# Editing a minibinder against a Streptomyces UspA domain

How can a small protein hold an exposed strand edge that has greasy side chains on it and charged ones around it? It has to satisfy backbone hydrogen bonds and cover nonpolar surface without stranding a charge. That is the problem posed by this site on a UspA domain-containing protein from Streptomyces.

The target: MIVVRGDRAGLAGMHERILLGVGEADTCAEAVRFAFREAELRGCILDVVRAWRRPVYDVSGDRLSAAGPAEEYGRRAAALLDAQLEPVSAAYPHVRTRPATVEGPAGKILVDRSAAADLVITGARRRTGHFGLQLGRASHTLLHHAQSPVAVVPQRH

The starting binder, 63 residues long: LEFRYRGLTATPFERDGRRFVLIESQGMAVPVPLDEVEITIRVFDDGTAVVTRGDVLIILPPR

This is the structural model for those sequences.
């Protein structure tokens, strides 16, 4: 049985949630803006996920070293996510967000969470071609396995 | 914009003074805002529907 809220015409998503997958800042800025705007327009909660992984090696300048503890990379991911969301969140003060950092492969995390979302949003770099987009591994995984519609947002140069 | 084609339906509606079209295909649904941005809808033989709104692609994969 599908439950419809009384103030929405037709059936607009059963979960009233939008899922945004956030990667590197240069490849996700337009996707973040799109997600906040869509959450506002649809009256949905915005779930935001930044996937992260502990590297085997850490490279700084010309130096190669063993990776630090996992908590350090988790904290870096959380700080990056906050920095990516803060300026856009200020422009959309009525949008409720649920940011999360999750250790693991981004594609599988987003596919799993797409089961509870009305829309999954991901970014893509532009390139020449029919769609004009370069799809990353996570986007390819979503297109094959997502349990919701998927919005692919091109980034600006 | 209201039509049916190959199991896809597009049904206009309003919410909070804003116009939308509800795109339904193969048990999935997504409301898409209607504004000055052009919307193009394509349906592929495998049942995939692709809505283009500006340069954003909204894909409804087949079931």
């Amino acid at each position: 049985m599908i439950v419809v809220r009384g103030d929405r015409a037709g059936l607009a998503g059963m979960h009233e949630r939008i899922l945004l997958g956030v990667g590197e800042a240069d490849t996700c800025a337009e996707a973040v803006r799109f997600a906040f705007r869509e959450a506002e327009l649809r009256g949905c909660i915005l779930d935001v996920v930044r996937a992260w992984r502990r590297p085997v090696y850490d490279v700084s300048g010309d130096r190669l070293s063993a990776a630090g503890p996992a908590e350090e990379y988790g904290r870096r991911a959380a700080a990056l996510l906050d920095a990516q969301l803060e300026p856009v969140s200020a422009a959309y003060p009525h949008v409720r967000t649920r940011p999360a950092t999750v250790e693991g492969p981004a594609g599988k995390i987003l596919v799993d969470r797409s089961a509870a979302a009305d829309l999954v949003i991901t970014g893509a770099r532009r390139r020449t071609g029919h769609f004009g987009l370069q799809l990353g591994r996570a986007s390819h995984t979503l297109l094959h396995h997502a349990q919701s519609p998927v919005a692919v947002v091109p980034q600006r140069h | 914009l209201e039509f049916r084609y190959r199991g896809l339906t597009a049904t206009p509606f309003e919410r909070d003074g804003r116009r939308f079209v509800l795109i339904e295909s193969q048990g999935m649904a997504v409301p898409v805002p209607l504004d000055e941005v052009e919307i193009t809808i394509r349906v592929f033989d495998d049942g995939t529907a692709v809505v283009t709104r500006g340069d954003v692609l909204i894909i409804l994969p087949p079931r």

Every structure and binding effect here comes from a computer model, with nothing measured.

At the start, binder residues 56–60 run along the target's strand, pairing with its Val150 and Val152, while binder residues 28–35 cross the neighboring loop and helix. Each candidate is compared with the working design, the best so far. Edited residues always belong to the binder, and the partners they touch to the target.

## Glu2Arg/Met28Gln

Glu2 has no steady partner, while Met28 rests on the target's Gln147–Pro149 loop. True or false: this candidate is predicted to bind less tightly than the working design?

True. The model cannot place it reliably. Losing methionine's nonpolar cover may matter, but the charge reversal at position 2 could too.

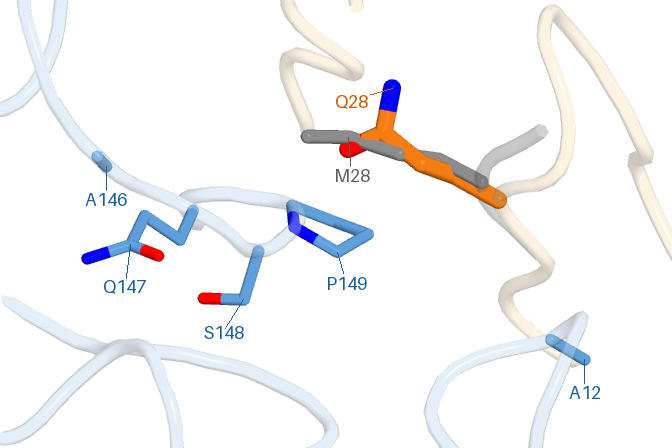
Met28Gln beside target Gln147, Ser148 and Pro149, with the old side chain gray, the new one orange and target residues blue. Only one of the repeated predictions is pictured each time, with dashes for its possible hydrogen bonds; the text counts only contacts that most of the models share.

## Phe13His/Asp35Thr

Phe13 makes no lasting target contact, and the loop residue Asp35 forms a salt bridge with Arg37. Does this candidate retain, exceed or fall short of the working design's predicted binding?

It falls short, with no trustworthy binding position. Neutral threonine cannot form that salt bridge, which is one possible cause.

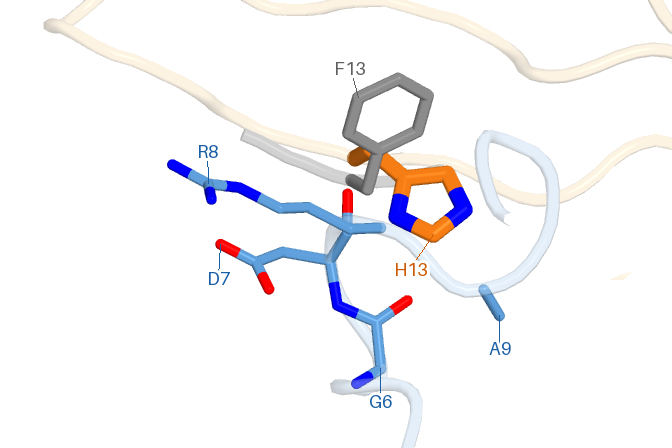
Phe13His near target Gly6, Asp7, Arg8 and Ala9.

## Ala29Gln/Asp55Glu

Ala29 grazes Asp118 and Pro149. Asp55, just before the pairing strand, bridges to Arg126 and touches Pro154. How would these edits change the interaction?

They are predicted to strengthen it, and both carry forward. Gln29 reaches Met14, while Glu55 keeps both of aspartate's contacts. Extra reach could help at either position.

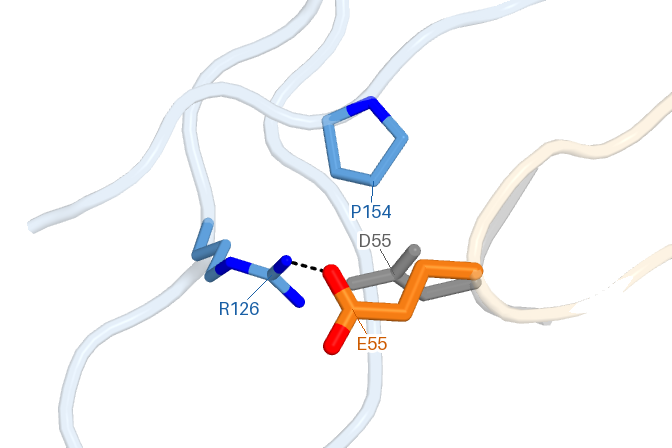
Asp55Glu with target Arg126 and Pro154.

## Pro12Tyr/Val56Ile

Pro12 has no regular partner, whereas Val56 sits against Phe34 and Val153. Is the modelled binding tighter or looser?

Looser. Ile56 keeps the same partners and Tyr12 finds none. Elsewhere, binder Gln29 loses Met14, binder Pro33 loses Leu41, and binder Arg18 nears the like-charged Arg37. Added bulk may be disturbing the fit.

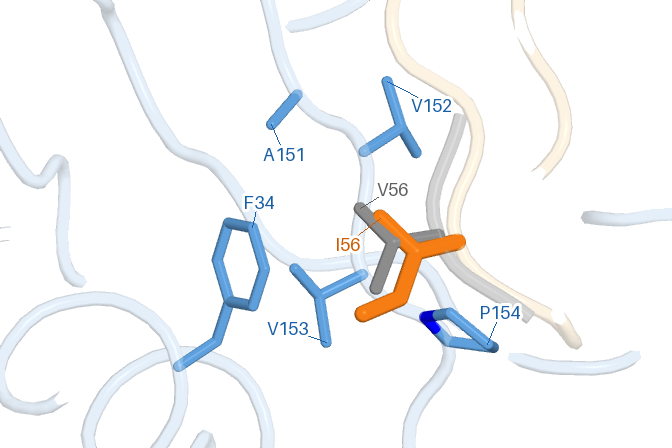
Val56Ile beside target Phe34 and Val153.

## Arg19Lys/Ile59Phe

Arg19 holds nothing on the target. Ile59 lies against Leu143 and Val152, its backbone bonded to Val150. Should we expect a downgrade?

No, the prediction is a lateral move, and the working design stays. Phe59 preserves those contacts, Lys19 remains unpartnered, and binder Glu55 gains a salt bridge to Arg156. The hydrophobic patch apparently has room for a ring.

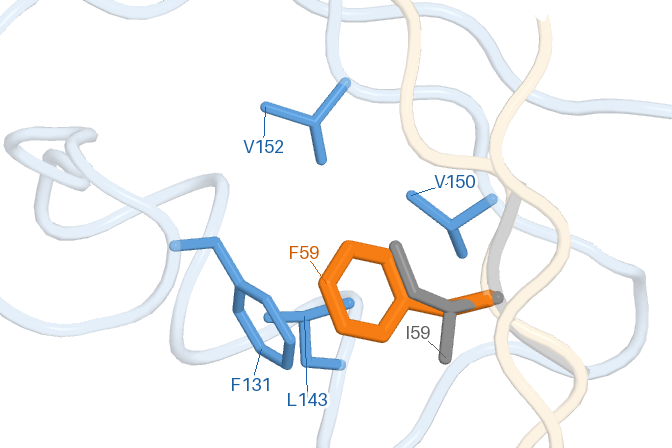
Ile59Phe among target Phe131, Leu143, Val150 and Val152.

## Met28Arg/Leu57Pro

Met28 covers the Gln147–Pro149 loop, and Leu57 touches Leu133 while pairing with Val152's backbone. Would this candidate bind less well?

Yes, according to the model. Arg28 hydrogen-bonds to Gln147's backbone, and Pro57 keeps a backbone bond to Val152, packing there instead of on Leu133. The binder shifts, gaining a salt bridge from its Arg53 to Glu38 but losing its Glu55 contact with Pro154. Proline, which lacks an amide hydrogen, plausibly distorts the strand.

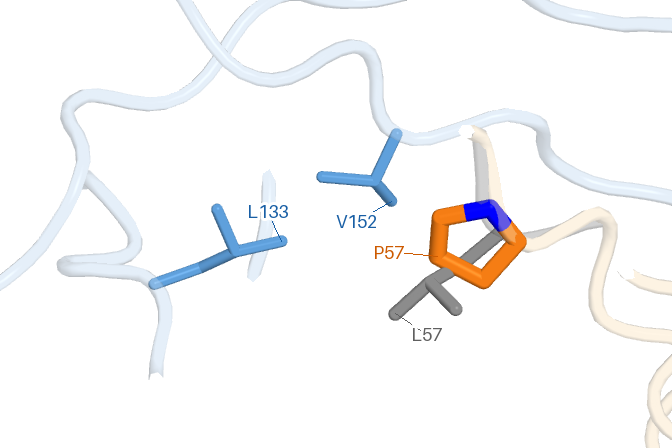
Leu57Pro with target Leu133 and Val152.

## Arg18Ile/Glu24Gln

Arg18 leans on the helix residue Leu41, and Glu24 forms a salt bridge with Arg5. True or false: predicted binding weakens?

False; it is roughly equal, and neither edit is kept. Ile18 still touches Leu41, suggesting that nonpolar carbons suffice there. Gln24 loses the bridge, while binder Asp35 regains its own with Arg37.

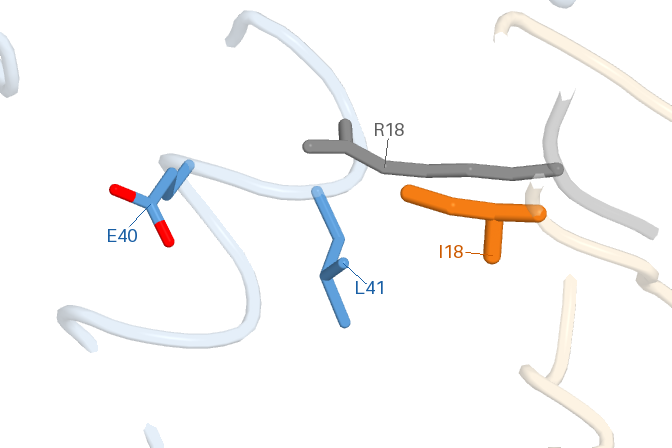
Arg18Ile next to target Glu40 and Leu41.

## Glu14Tyr/Leu57Gln

Glu14 has no stable contact, while Leu57 meets Leu133 and the backbone of Val152. Is predicted binding retained, exceeded or reduced?

Reduced, and the complex becomes uncertain. Polar glutamine may suit these greasy neighbors poorly, though Tyr14 could share the blame.

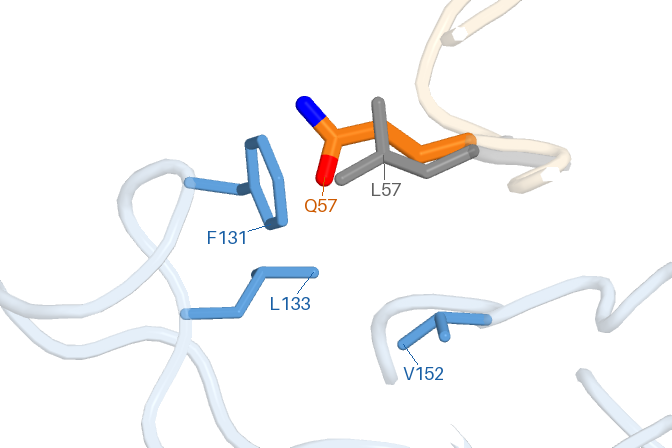
Leu57Gln among target Phe131, Leu133 and Val152.

## Glu24Pro/Glu55Asp

Glu24 pairs with Arg5, and Glu55 with Arg126 beside Pro154. What would these edits do to the interaction?

They would weaken it greatly in the prediction, leaving no dependable arrangement. Aspartate already made the Arg126 bridge in the starting binder, so suspicion leans toward Pro24, which removes a charge and interrupts a strand.

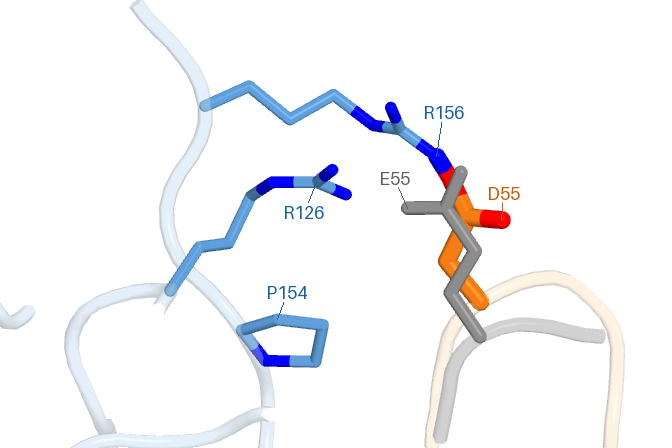
Glu55Asp near target Arg126, Pro154 and Arg156.

## Arg15Ile/Arg19Asp

Arg15 lies against Asp7 and hydrogen-bonds to its backbone; Arg19 has no steady partner. Does the model favor tighter or looser binding?

Looser. Ile15 only brushes Leu41, and Asp19 engages nothing. Isoleucine's side chain cannot donate a hydrogen bond, which may explain the loss, although the charge also flips at position 19.

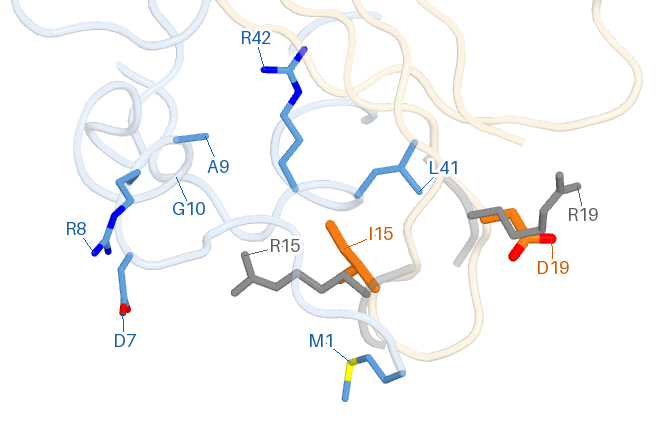
Arg15Ile/Arg19Asp near target Asp7, Leu41 and Arg42.

## Ile59Met

Ile59 covers Leu143 and Val152 and pairs with Val150's backbone. Does methionine count as a downgrade?

Yes, a predicted downgrade, with no convincing docked structure. Since phenylalanine was tolerated, greasiness alone seems insufficient. A branched or aromatic side chain may support the strand better than a flexible one.

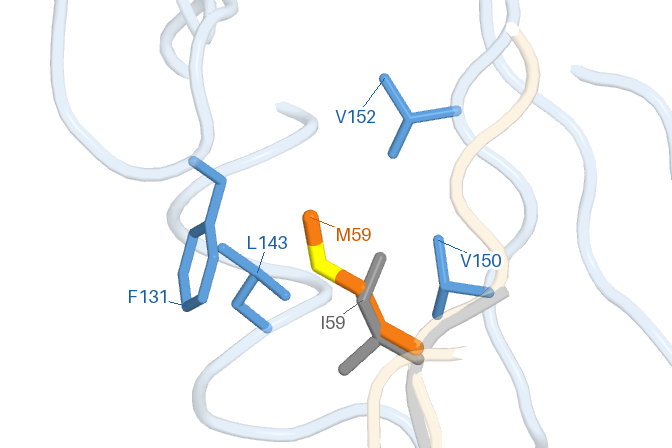
Ile59Met among target Phe131, Leu143, Val150 and Val152.

## Gln29Ser/Glu55Lys

Gln29 touches Met14, while Glu55 holds Arg126 and rests on Pro154. Would this candidate be expected to bind less well?

Yes, and its placement is unresolved. Serine is probably too short for Met14, and lysine would bring a positive charge toward Arg126. Either could account for the result.

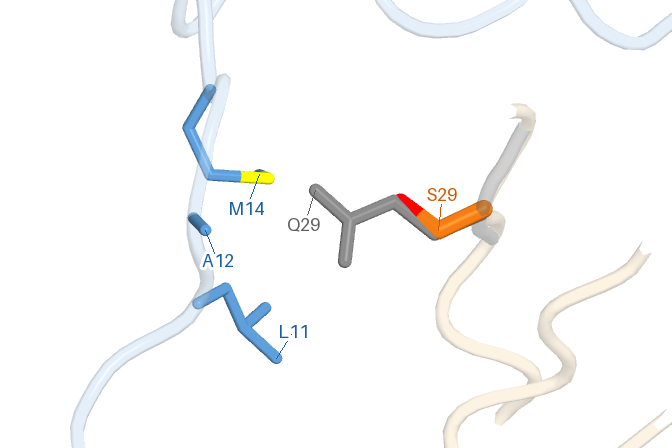
Gln29Ser near target Leu11, Ala12 and Met14.

## Pro61Arg

Pro61, just past the pairing strand, only skims Leu143, Ala146, Ser148 and Pro149. True or false: arginine loosens the modelled binding?

False; it tightens it, and the edit joins the working design. Arg61 hydrogen-bonds to Leu143's backbone and lies against His144. These residues end a target helix, where exposed carbonyl oxygens likely welcome a positively charged donor.

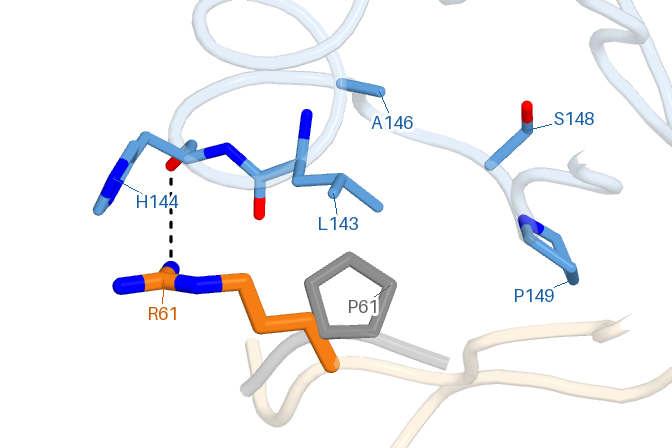
Pro61Arg beside target Leu143, His144 and Ala146.

## Leu57Met

In the current working design, Leu57's only steady contact is its backbone bond with Val152. Does methionine retain, exceed or fall short of the predicted binding?

It falls far short, and the model settles on no clear complex. The contacts don't explain so large a drop. Leucine's shape may help position the strand, which would also fit the proline and glutamine results.

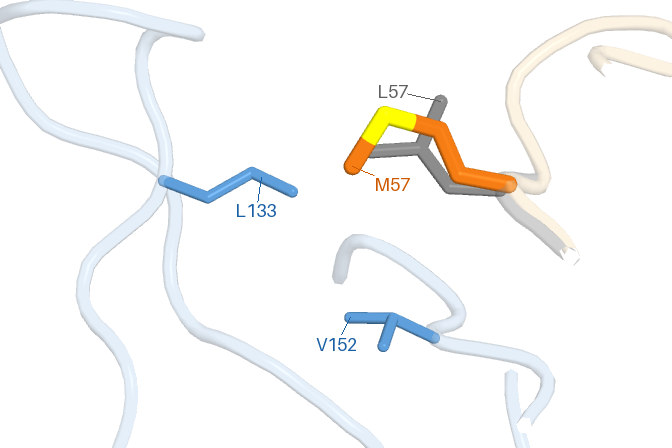
Leu57Met with target Leu133 and Val152.

## Arg15Lys/Glu24Arg

By now Arg15 merely grazes Leu11 and Arg42, and Glu24 has no steady partner. How would this pair affect the interaction?

The model says it would strengthen it, so both edits stay. Lys15 hydrogen-bonds to Arg42's backbone, while Arg24 just brushes Gly10. The new bond at another helix end is a plausible cause, though neither edit is tested alone.

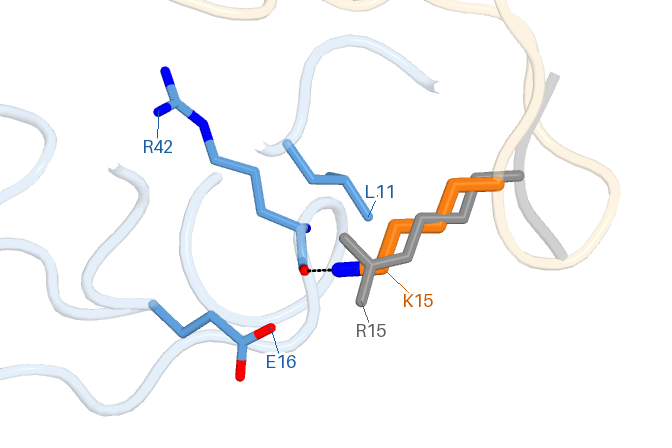
Arg15Lys near target Leu11, Glu16 and Arg42.

## Arg18Lys/Arg53Asn

Arg18 rests on Leu41, and Arg53 lightly touches Glu38. Is the computed binding tighter or looser?

Much looser, with no credible binding position. Position 18 accepted isoleucine earlier, so losing the positive charge near Glu38 may matter, but lysine could also fit poorly. These modest contacts hardly explain the size of the drop.

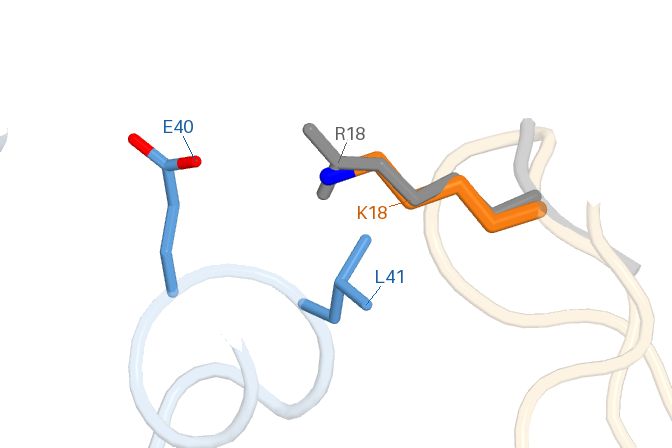
Arg18Lys next to target Glu40 and Leu41.

## Met28Arg/Val37Asp

Met28 still covers Gln147, Ser148 and Pro149, while the binder's loop residue Val37 has no regular partner. Is this a downgrade?

No, it is a predicted upgrade, and both edits are kept. Arg28 lies against Gln147 and hydrogen-bonds to its backbone; Asp37 makes no steady contact. That bond may contribute, though its effect isn't isolated. Arg28's presence here also suggests that Pro57 was the trouble in their earlier pairing.

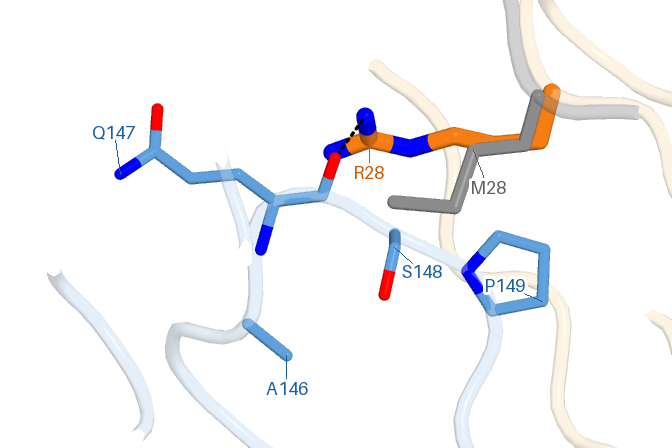
Met28Arg beside target Ala146, Gln147, Ser148 and Pro149.

## The resulting design

The best design carries Arg15Lys/Glu24Arg/Met28Arg/Ala29Gln/Val37Asp/Asp55Glu/Pro61Arg. It is predicted to bind far better than the start, with a confidently modelled interface.

Its sequence: LEFRYRGLTATPFEKDGRRFVLIRSQGRQVPVPLDEDEITIRVFDDGTAVVTRGEVLIILRPR

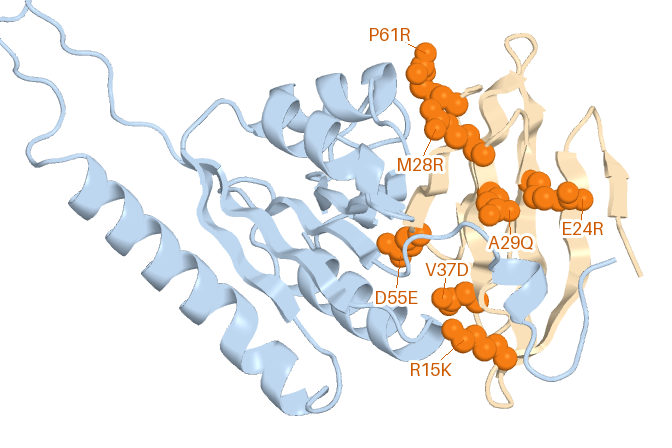
The whole final complex, with the target pale blue, the binder pale orange and side chains that differ from the start as orange spheres.

## What this target wants

The predictions favor a hydrophobic binder strand paired with the target's backbone at Val150 and Val152. Binder Val56 covers Phe34 and Val153, Leu57 supplies a backbone bond, and isoleucine or phenylalanine at 59 covers Leu143. Binder Val30 and Leu60 meet Pro149, while Gln29, Pro31, Pro33 and Arg18 spread over Met14, Glu38, Leu41 and Arg42.

Around that core, the model favors long, positively charged side chains that reach the target's backbone: Arg61 to Leu143 and His144, Lys15 to Arg42, and Arg28 to Gln147. Only Arg61 earns its credit alone. Complementary charges complete the rim, with binder Glu55 facing Arg126, Asp35 facing Arg37, and Arg53 facing Glu38.

The clearest thing to avoid is methionine at 57 or 59. On the weaker evidence of paired edits, the predictions also discourage proline in the strands, glutamine at 57, extra bulk at 56, and removing or reversing the charges at 35, 53 and 55.